The target is a DUF6922 domain-containing protein from Flavobacteriaceae, and the sequence here may be a single domain of it. Its site spans helices and loops, mixing tryptophan, phenylalanine and methionine side chains with charges of both signs.

Target sequence: MISLFKILKGNKSIGHNLSDIFPREMFWDMNMDDLSLEKDSDFIIQRVLSRSMHNSEYLGKLEKLYSNSEICAIALQSSEIRGNEDIEFIAERYQLKPEQFKKYISNLSLYA

The starting design, a helical minibinder of 91 residues: SALEELLDKLVKIAVELAEKKRREFEENPELRRKKPGEIREALADIMLEKYGLTEDEVSVALNLIGIAFVDPSISDEKLKAKADEYLRRLR

The two are predicted to dock like this:
């Protein structure tokens, strides 16, 4: 809590609204203007990780908002992050093991 | 080609689901305020179970749904180009 608040206050003045940072189509299923960078960090982190589709620009913006440890903790707890290729990309970027992700499918060839 | 058939399938599914959700949100705007993420997970389950998509294909389609929802006038051709782009990124 203190680390997130301190990082947000100390590191930058990125745009005040989430819609100035990420595209509305990423958050289509809700009113994007109702999201708080502080109160909804778990959801925002999950959505950006799951919907960036390997776009390092969006991941870079996420990293300016939240610490590496917060991003990693939420990534491993997330049910929104799915698809082995996406998981492997995210895992490599954050030095995590793909097998630690909830939706990672280790035996994909057995289900073919 | 198999790729072109896949792209057409993903676009058709995304447009259909985006239109359905847009109508549902017009009828009940509370859905967009109370359940962030639940709607997306339910769509993922439908795409896996009903449409037989793989997890990677579901991931592509979920992004297409967002685009089509926000821009209902977007052409199928532009959505197909995005689907192709997303599939290439997953390789």
């Amino acid at each position: 809590m203190i680390s997130l608040f301190k990082i947000l206050k100390g590191n930058k003045s990125i745009g005040h609204n989430l819609s100035d940072i990420f595209p509305r189509e990423m958050f289509w299923d809700m009113n994007m203007d109702d999201l708080s960078l502080e109160k909804d960090s778990d959801f925002i982190i999950q959505r950006v990780l799951s919907r960036s589709m390997h776009n390092s620009e969006y991941l870079g913006k996420l990293e300016k908002l939240y610490s590496n440890s917060e991003i990693c903790a939420i990534a491993l707890q997330s049910s929104e992050i799915r698809g082995n290729e996406d998981i492997e990309f995210i895992a490599e970027r954050y030095q995590l093991k793909p097998e630690q992700f909830k939706k990672y499918i280790s035996n994909l060839s057995l289900y073919a | 080609s198999a790729l072109e058939e896949l792209l057409d399938k993903l676009v058709k599914i995304a447009v259909e689901l985006a239109e359905k959700k847009r109508r549902e949100f017009e009828e009940n705007p509370e859905l967009r305020r109370k359940k962030p993420g639940e709607i997306r997970e339910a769509l993922a389950d439908i795409m896996l179970e009903k449409y037989g998509l793989t997890e990677d294909e579901v991931s592509v389609a979920l992004n297409l749904i967002g685009i089509a929802f926000v821009d209902p006038s977007i052409s199928d051709e532009k959505l197909k180009a995005k689907a192709d782009e997303y599939l290439r990124r997953l390789r």

Every structure and verdict here comes from calculation, not from measurement. Each step mutates the baseline, meaning the best binder so far.

## Step 1: Leu62 and Arg89

Binder Leu62 rests on target Arg51, while binder Arg89 meets target Met53 and His54. What follows from mutating leucine 62 to tyrosine and arginine 89 to glycine?

Prediction: The modelled affinity falls sharply. Tyr62 adds contact with target Trp28, but Gly89 keeps only a backbone hydrogen bond to His54. The ring may crowd the interface, or glycine may loosen its helix.

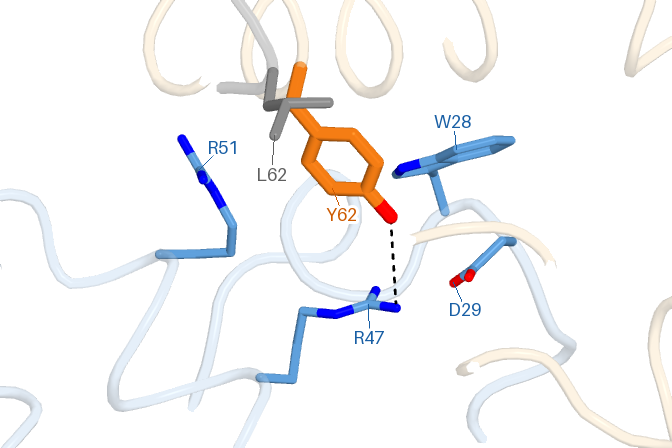
Leucine 62 to tyrosine near target Trp28 and Arg51, with the old side chain gray, the new orange and target residues blue. Only one of the repeated predictions is pictured each time, with dashes for its possible hydrogen bonds; the text counts only contacts that most of the models share.

## Step 2: Tyr86 and Arg89

Both binder residues lie against target Met53. What about tyrosine 86 to alanine with arginine 89 to asparagine?

Prediction: The calculation strongly disfavors the pair. The binder docks differently, with Ala86 out of steady contact and Asn89 on target Ile105. Uncovering Met53 probably removes a hydrophobic anchor.

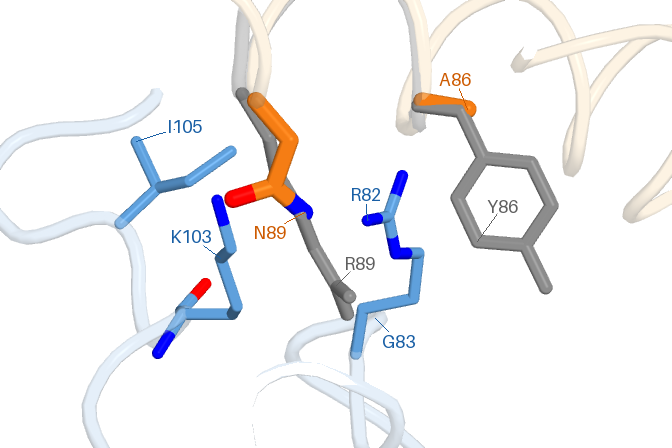
Tyrosine 86 to alanine and arginine 89 to asparagine, with target Arg82 and Ile105 and the old binder overlaid on the new pose.

## Step 3: Arg32 and Asp45

Binder Arg32 hydrogen-bonds to the target backbone at Trp28 and Met30, and binder Asp45 grazes target Arg82. How do arginine 32 to methionine and aspartate 45 to glutamate fare?

Prediction: By the model, binding becomes far less likely. No reliable placement emerges, perhaps because methionine's side chain cannot donate those hydrogen bonds.

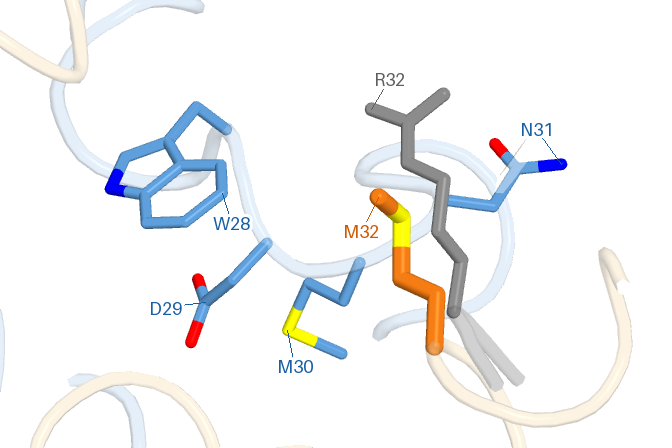
Arginine 32 to methionine, overlaid on the earlier pose beside target Trp28 and Met30.

## Step 4: Asn63 and Arg89

Binder Asn63 hydrogen-bonds to target Arg51 and, like binder Arg89, contacts target Met53. What comes of asparagine 63 to tryptophan and arginine 89 to methionine?

Prediction: They are predicted to weaken binding. Trp63 meets Arg51 and Met53 without hydrogen bonds, and Met89 only brushes target Met53 and His54. Added bulk or lost contacts could be responsible.

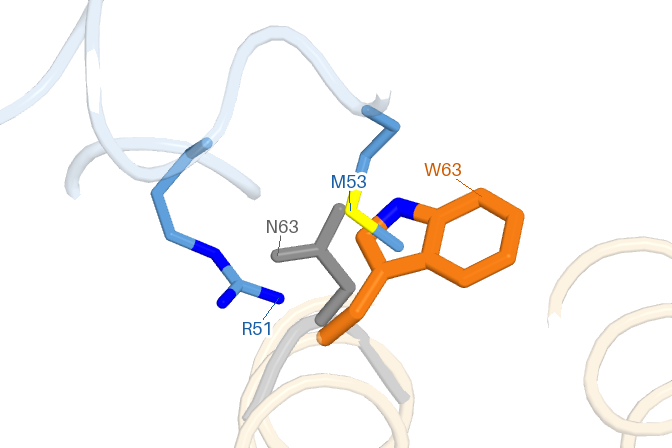
Asparagine 63 to tryptophan beside target Arg51 and Met53.

## Step 5: Arg32 and Arg33

Binder Arg32 holds the target backbone, while its neighbor Arg33 has no steady partner. What do arginine 32 to glutamate and arginine 33 to isoleucine do?

Prediction: Computed affinity falls steeply. The binder shifts, Ile33 meets target Met30 and Asn31, and Glu32 disengages, plausibly because a carboxylate cannot donate hydrogen bonds to backbone carbonyls.

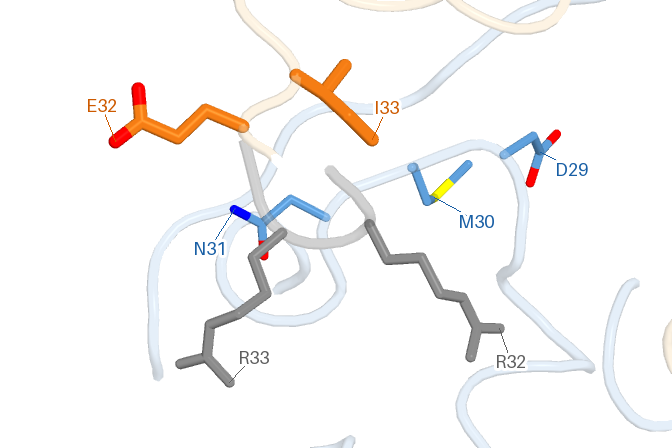
Arginine 32 to glutamate and arginine 33 to isoleucine near target Met30 and Asn31, with the old binder overlaid on the new pose.

## Step 6: Ser59 and Gly66

Binder Ser59 hydrogen-bonds to target Arg51 and Asp86, and binder Gly66 skims target Glu25 and Trp28. What about serine 59 to glutamine with glycine 66 to tryptophan?

Prediction: This variant is much less likely to bind, by the model, which cannot place it confidently. Tryptophan may simply not fit where glycine approaches the target.

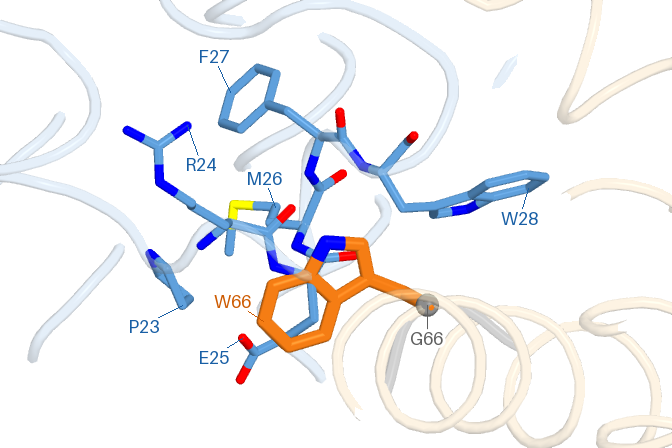
Glycine 66 to tryptophan, overlaid on the earlier pose near target Glu25 and Trp28.

## Step 7: Phe69 and Leu90

Binder Phe69 leans on target Trp28, and binder Leu90 on target Met53 and His54. How do phenylalanine 69 to methionine and leucine 90 to lysine compare?

Prediction: Expected affinity is about level, so the baseline stays. Met69 still covers Trp28, and Lys90 trades Met53 for a salt bridge to target Asp86. Gains and losses may cancel.

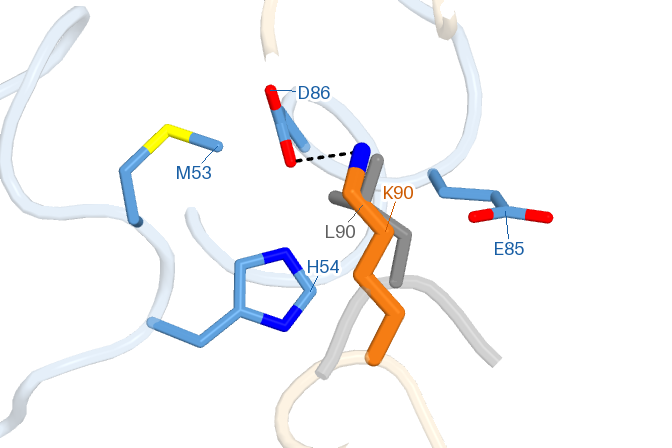
Leucine 90 to lysine near target Met53, His54 and Asp86.

## Step 8: Gly37 and Asp56

Binder Gly37 lightly touches target Asp29, Phe43, Arg47 and Glu80, while binder Asp56 sits against target Glu85. What follows from glycine 37 to methionine and aspartate 56 to glutamate?

Prediction: Computed affinity rises, and both mutations enter the baseline. Met37 grazes target Gln46, Ser79 and Glu80, Glu56 has no steady contact, and some hydrogen bonds to target Arg51 disappear. The contacts explain little, though reduced charge repulsion or a steadier helix might help.

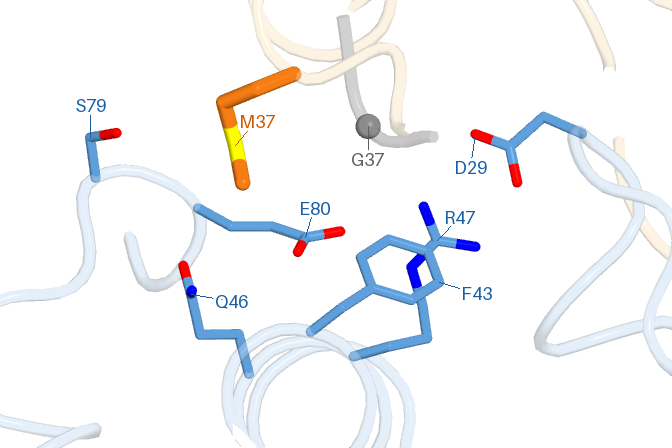
Glycine 37 to methionine near target Gln46, Ser79 and Glu80.

## Step 9: Arg40 and Leu48

Binder Arg40 now forms salt bridges with target Asp29 and Glu80 and touches target Phe43 and Arg47. Binder Leu48 brushes target Arg82. What about arginine 40 to lysine with leucine 48 to tyrosine?

Prediction: The pair is predicted to diminish binding greatly. Tyr48 stays peripheral, while Lys40 keeps only Glu80 and approaches target Arg51. It seems to give up contacts without escaping repulsion.

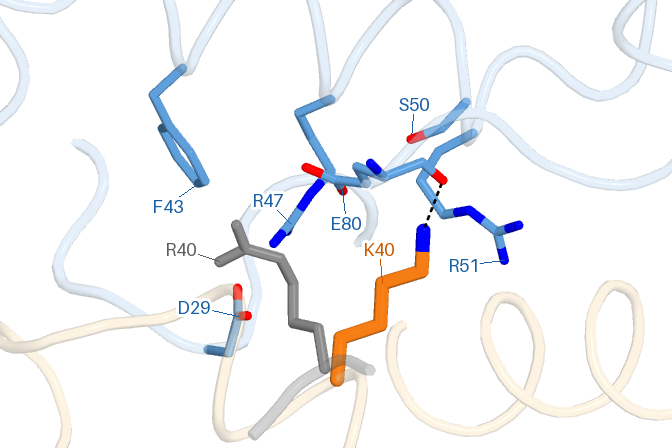
Arginine 40 to lysine among target Asp29, Arg47, Arg51 and Glu80.

## Step 10: Pro36 and Asn63

Binder Pro36 contacts target Met30, and binder Asn63 contacts target Arg51 and Met53. What do proline 36 to arginine and asparagine 63 to glutamate bring?

Prediction: They are heavily disfavored by the calculation. Arg36 retains Met30 and Glu63 pairs with Arg51, but the binder shifts and its Lys21 and Phe25 leave target Trp28. That loss may outweigh the new salt bridge.

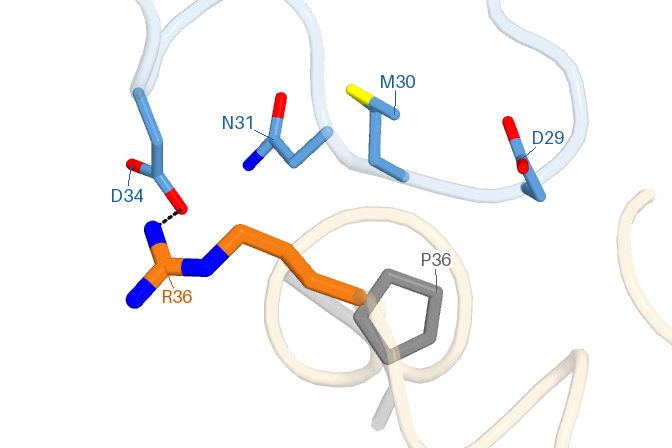
Proline 36 to arginine near target Met30, with the old binder overlaid on the new pose.

## Step 11: Val60 and Val70

Binder Val60 just reaches target Met53, and binder Val70 rests on target Arg24 and Glu25. How do valine 60 to tyrosine and valine 70 to arginine fare?

Prediction: Modelled affinity falls a long way, and the binder's placement becomes uncertain. Either larger side chain might crowd the interface, and Arg70 might repel Arg24.

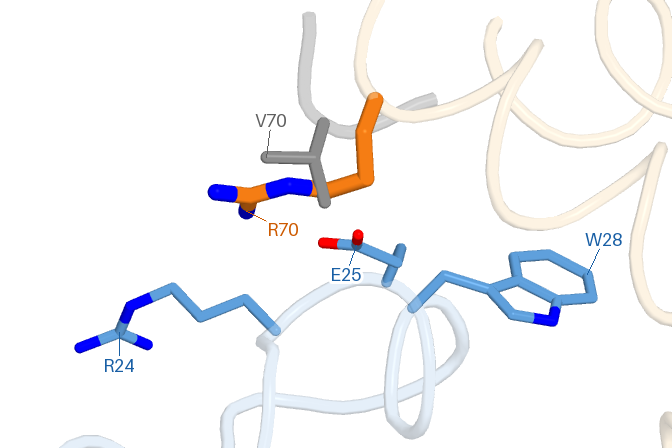
Valine 70 to arginine beside target Arg24 and Glu25.

## Step 12: Arg32 and Leu62

Binder Arg32 still bonds to the target backbone, and binder Leu62 lies on target Arg51. What comes of arginine 32 to glutamate with leucine 62 to methionine?

Prediction: Binding is predicted to weaken. Met62 keeps Arg51 and Glu32 touches target Met30, but the backbone hydrogen bonds are gone, which is the likeliest cost.

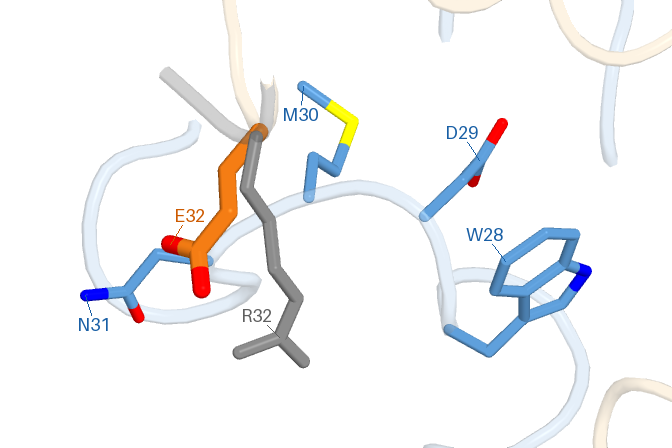
Arginine 32 to glutamate beside target Trp28 and Met30.

## Step 13: Lys35 and Arg40

Binder Lys35 touches target Met30 and Phe43 and pairs with target Asp40. Binder Arg40 pairs with target Asp29 and Glu80. What about lysine 35 to arginine and arginine 40 to tyrosine?

Prediction: The calculation shows no clear preference, and neither mutation is kept. Arg35 pairs with target Asp42. Tyr40 hydrogen-bonds to target Trp28 and lies against target Asp29, Arg47 and Arg51, perhaps offsetting the lost salt bridges.

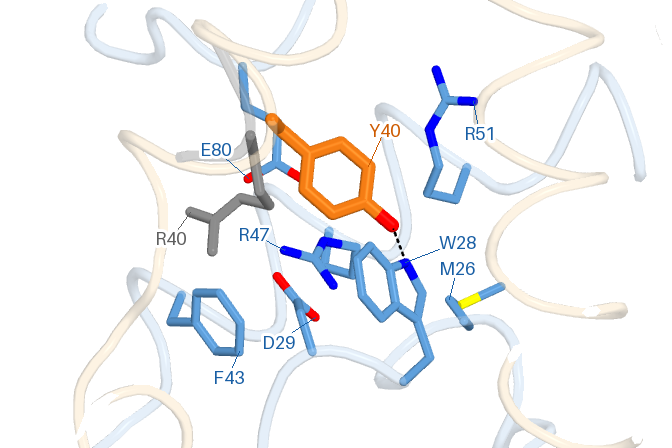
Arginine 40 to tyrosine among target Trp28, Asp29, Arg47 and Arg51.

## Step 14: Leu31 and Arg32

Binder Leu31 skims target Asp29, next to the backbone held by binder Arg32. What follows from leucine 31 to alanine and arginine 32 to glutamine?

Prediction: The variant is less likely to bind, by the model. Ala31 has no steady partner, and Gln32 touches target Met30 without the backbone bonds, possibly for lack of reach.

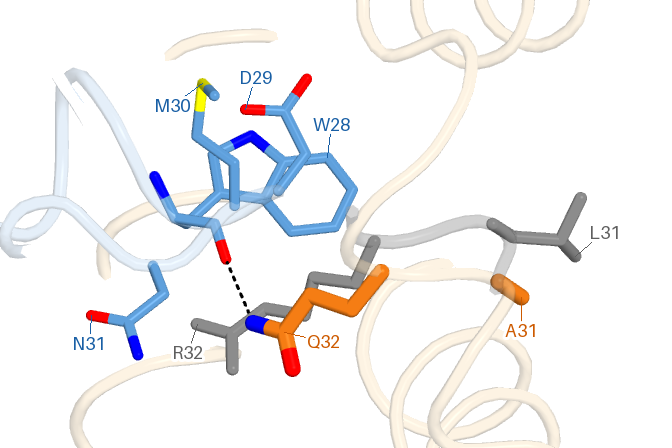
Leucine 31 to alanine and arginine 32 to glutamine near target Asp29 and Met30.

## Step 15: Glu41 and Glu55

Binder Glu41 grazes target Ser79, while binder Glu55 pairs with target Arg82 and touches target Gly83. What do glutamate 41 to leucine and glutamate 55 to aspartate do?

Prediction: Expected affinity falls. Leu41 remains marginal, and Asp55 keeps the salt bridge but loses Gly83. Binder Ala44 also leaves Arg82, suggesting a looser fit.

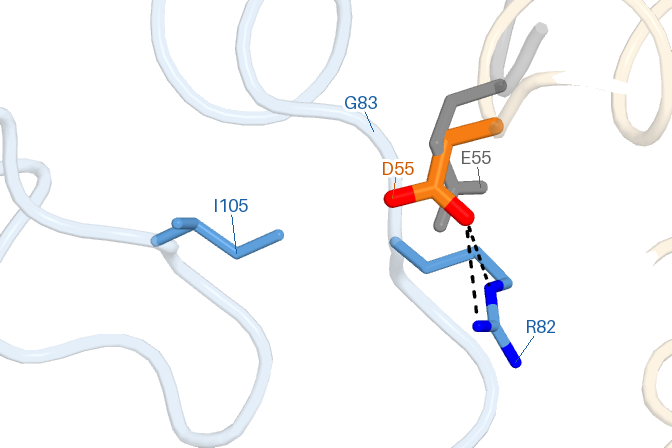
Glutamate 55 to aspartate beside target Arg82 and Gly83.

## Step 16: Arg40 and Ser59

Binder Arg40 bridges target Asp29 and Glu80 beside target Arg47, and binder Ser59 hydrogen-bonds to target Asp86. How do arginine 40 to glutamate and serine 59 to asparagine fare?

Prediction: They are predicted to strengthen binding, and both join the baseline. Glu40 forms salt bridges with target Arg47 and Arg51 and hydrogen-bonds to target Trp28, despite the nearby acids. Asn59 keeps Asp86, bonds to Arg51 and the target's Arg82 backbone, and touches target Met53. Either set of contacts could explain the gain.

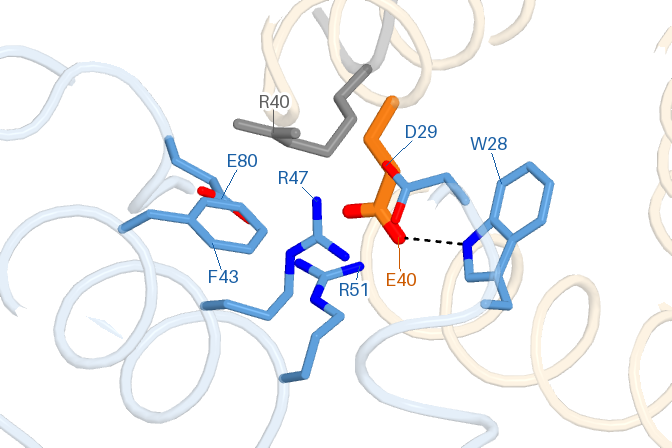
Arginine 40 to glutamate among target Trp28, Arg47 and Arg51.

## Step 17: Lys21 and Pro36

Binder Lys21 lies on target Trp28, and binder Pro36 now on target Phe43. What about lysine 21 to phenylalanine with proline 36 to arginine?

Prediction: Computed affinity hardly moves, and the baseline stands. Phe21 keeps Trp28, while Arg36 only brushes Phe43 and nearby residues. The ring may substitute for lysine's hydrocarbon stem.

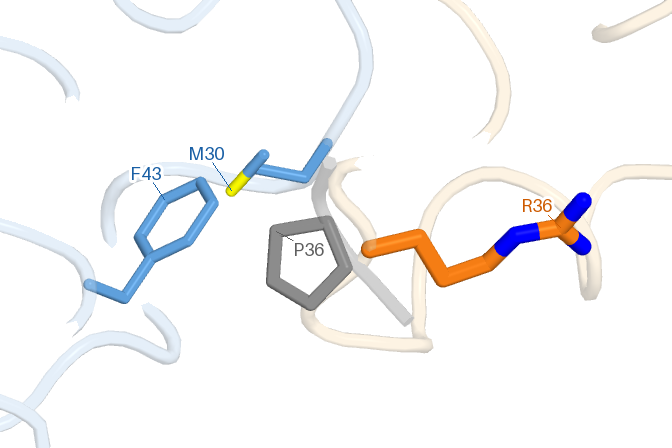
Proline 36 to arginine near target Met30 and Phe43.

## What the target wants

The best design comes from step 16 and is strongly favored over the start by the calculation. It carries glycine 37 to methionine, arginine 40 to glutamate, aspartate 56 to glutamate and serine 59 to asparagine.

Final sequence: SALEELLDKLVKIAVELAEKKRREFEENPELRRKKPMEIEEALADIMLEKYGLTEEEVNVALNLIGIAFVDPSISDEKLKAKADEYLRRLR

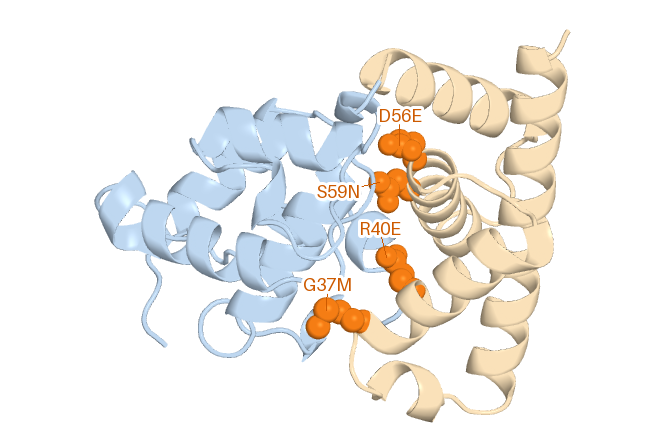
The final complex, with the target pale blue, the binder pale orange and the mutated side chains as orange spheres.

Because the mutations come in pairs, individual preferences are inferences. The predictions favor surrounding target Trp28 with hydrocarbon, supplied by binder Lys21, Phe25, Ile39, Leu43, Ile65 and Phe69, and keeping binder Tyr86, Arg89 and Leu90 around target Met53 and His54.

Among the binder's polar positions, they favor arginine at 32 for the target backbone, glutamate at 40 for target Arg47 and Arg51, glutamate at 55 for target Arg82, and asparagine at 59 for target Arg51 and Asp86. Binder Met37 ends up against target Phe43 and Gln46. Binder Glu56 finally bonds to the target backbone at Asn84 and Glu85, still near a like charge, so relief of repulsion is a doubtful explanation there.

The predictions disfavor every tested pair that replaces binder Arg32 or Arg89, or puts a bulky side chain at binder position 60, 62, 63, 66 or 70, along the helix lying against the target.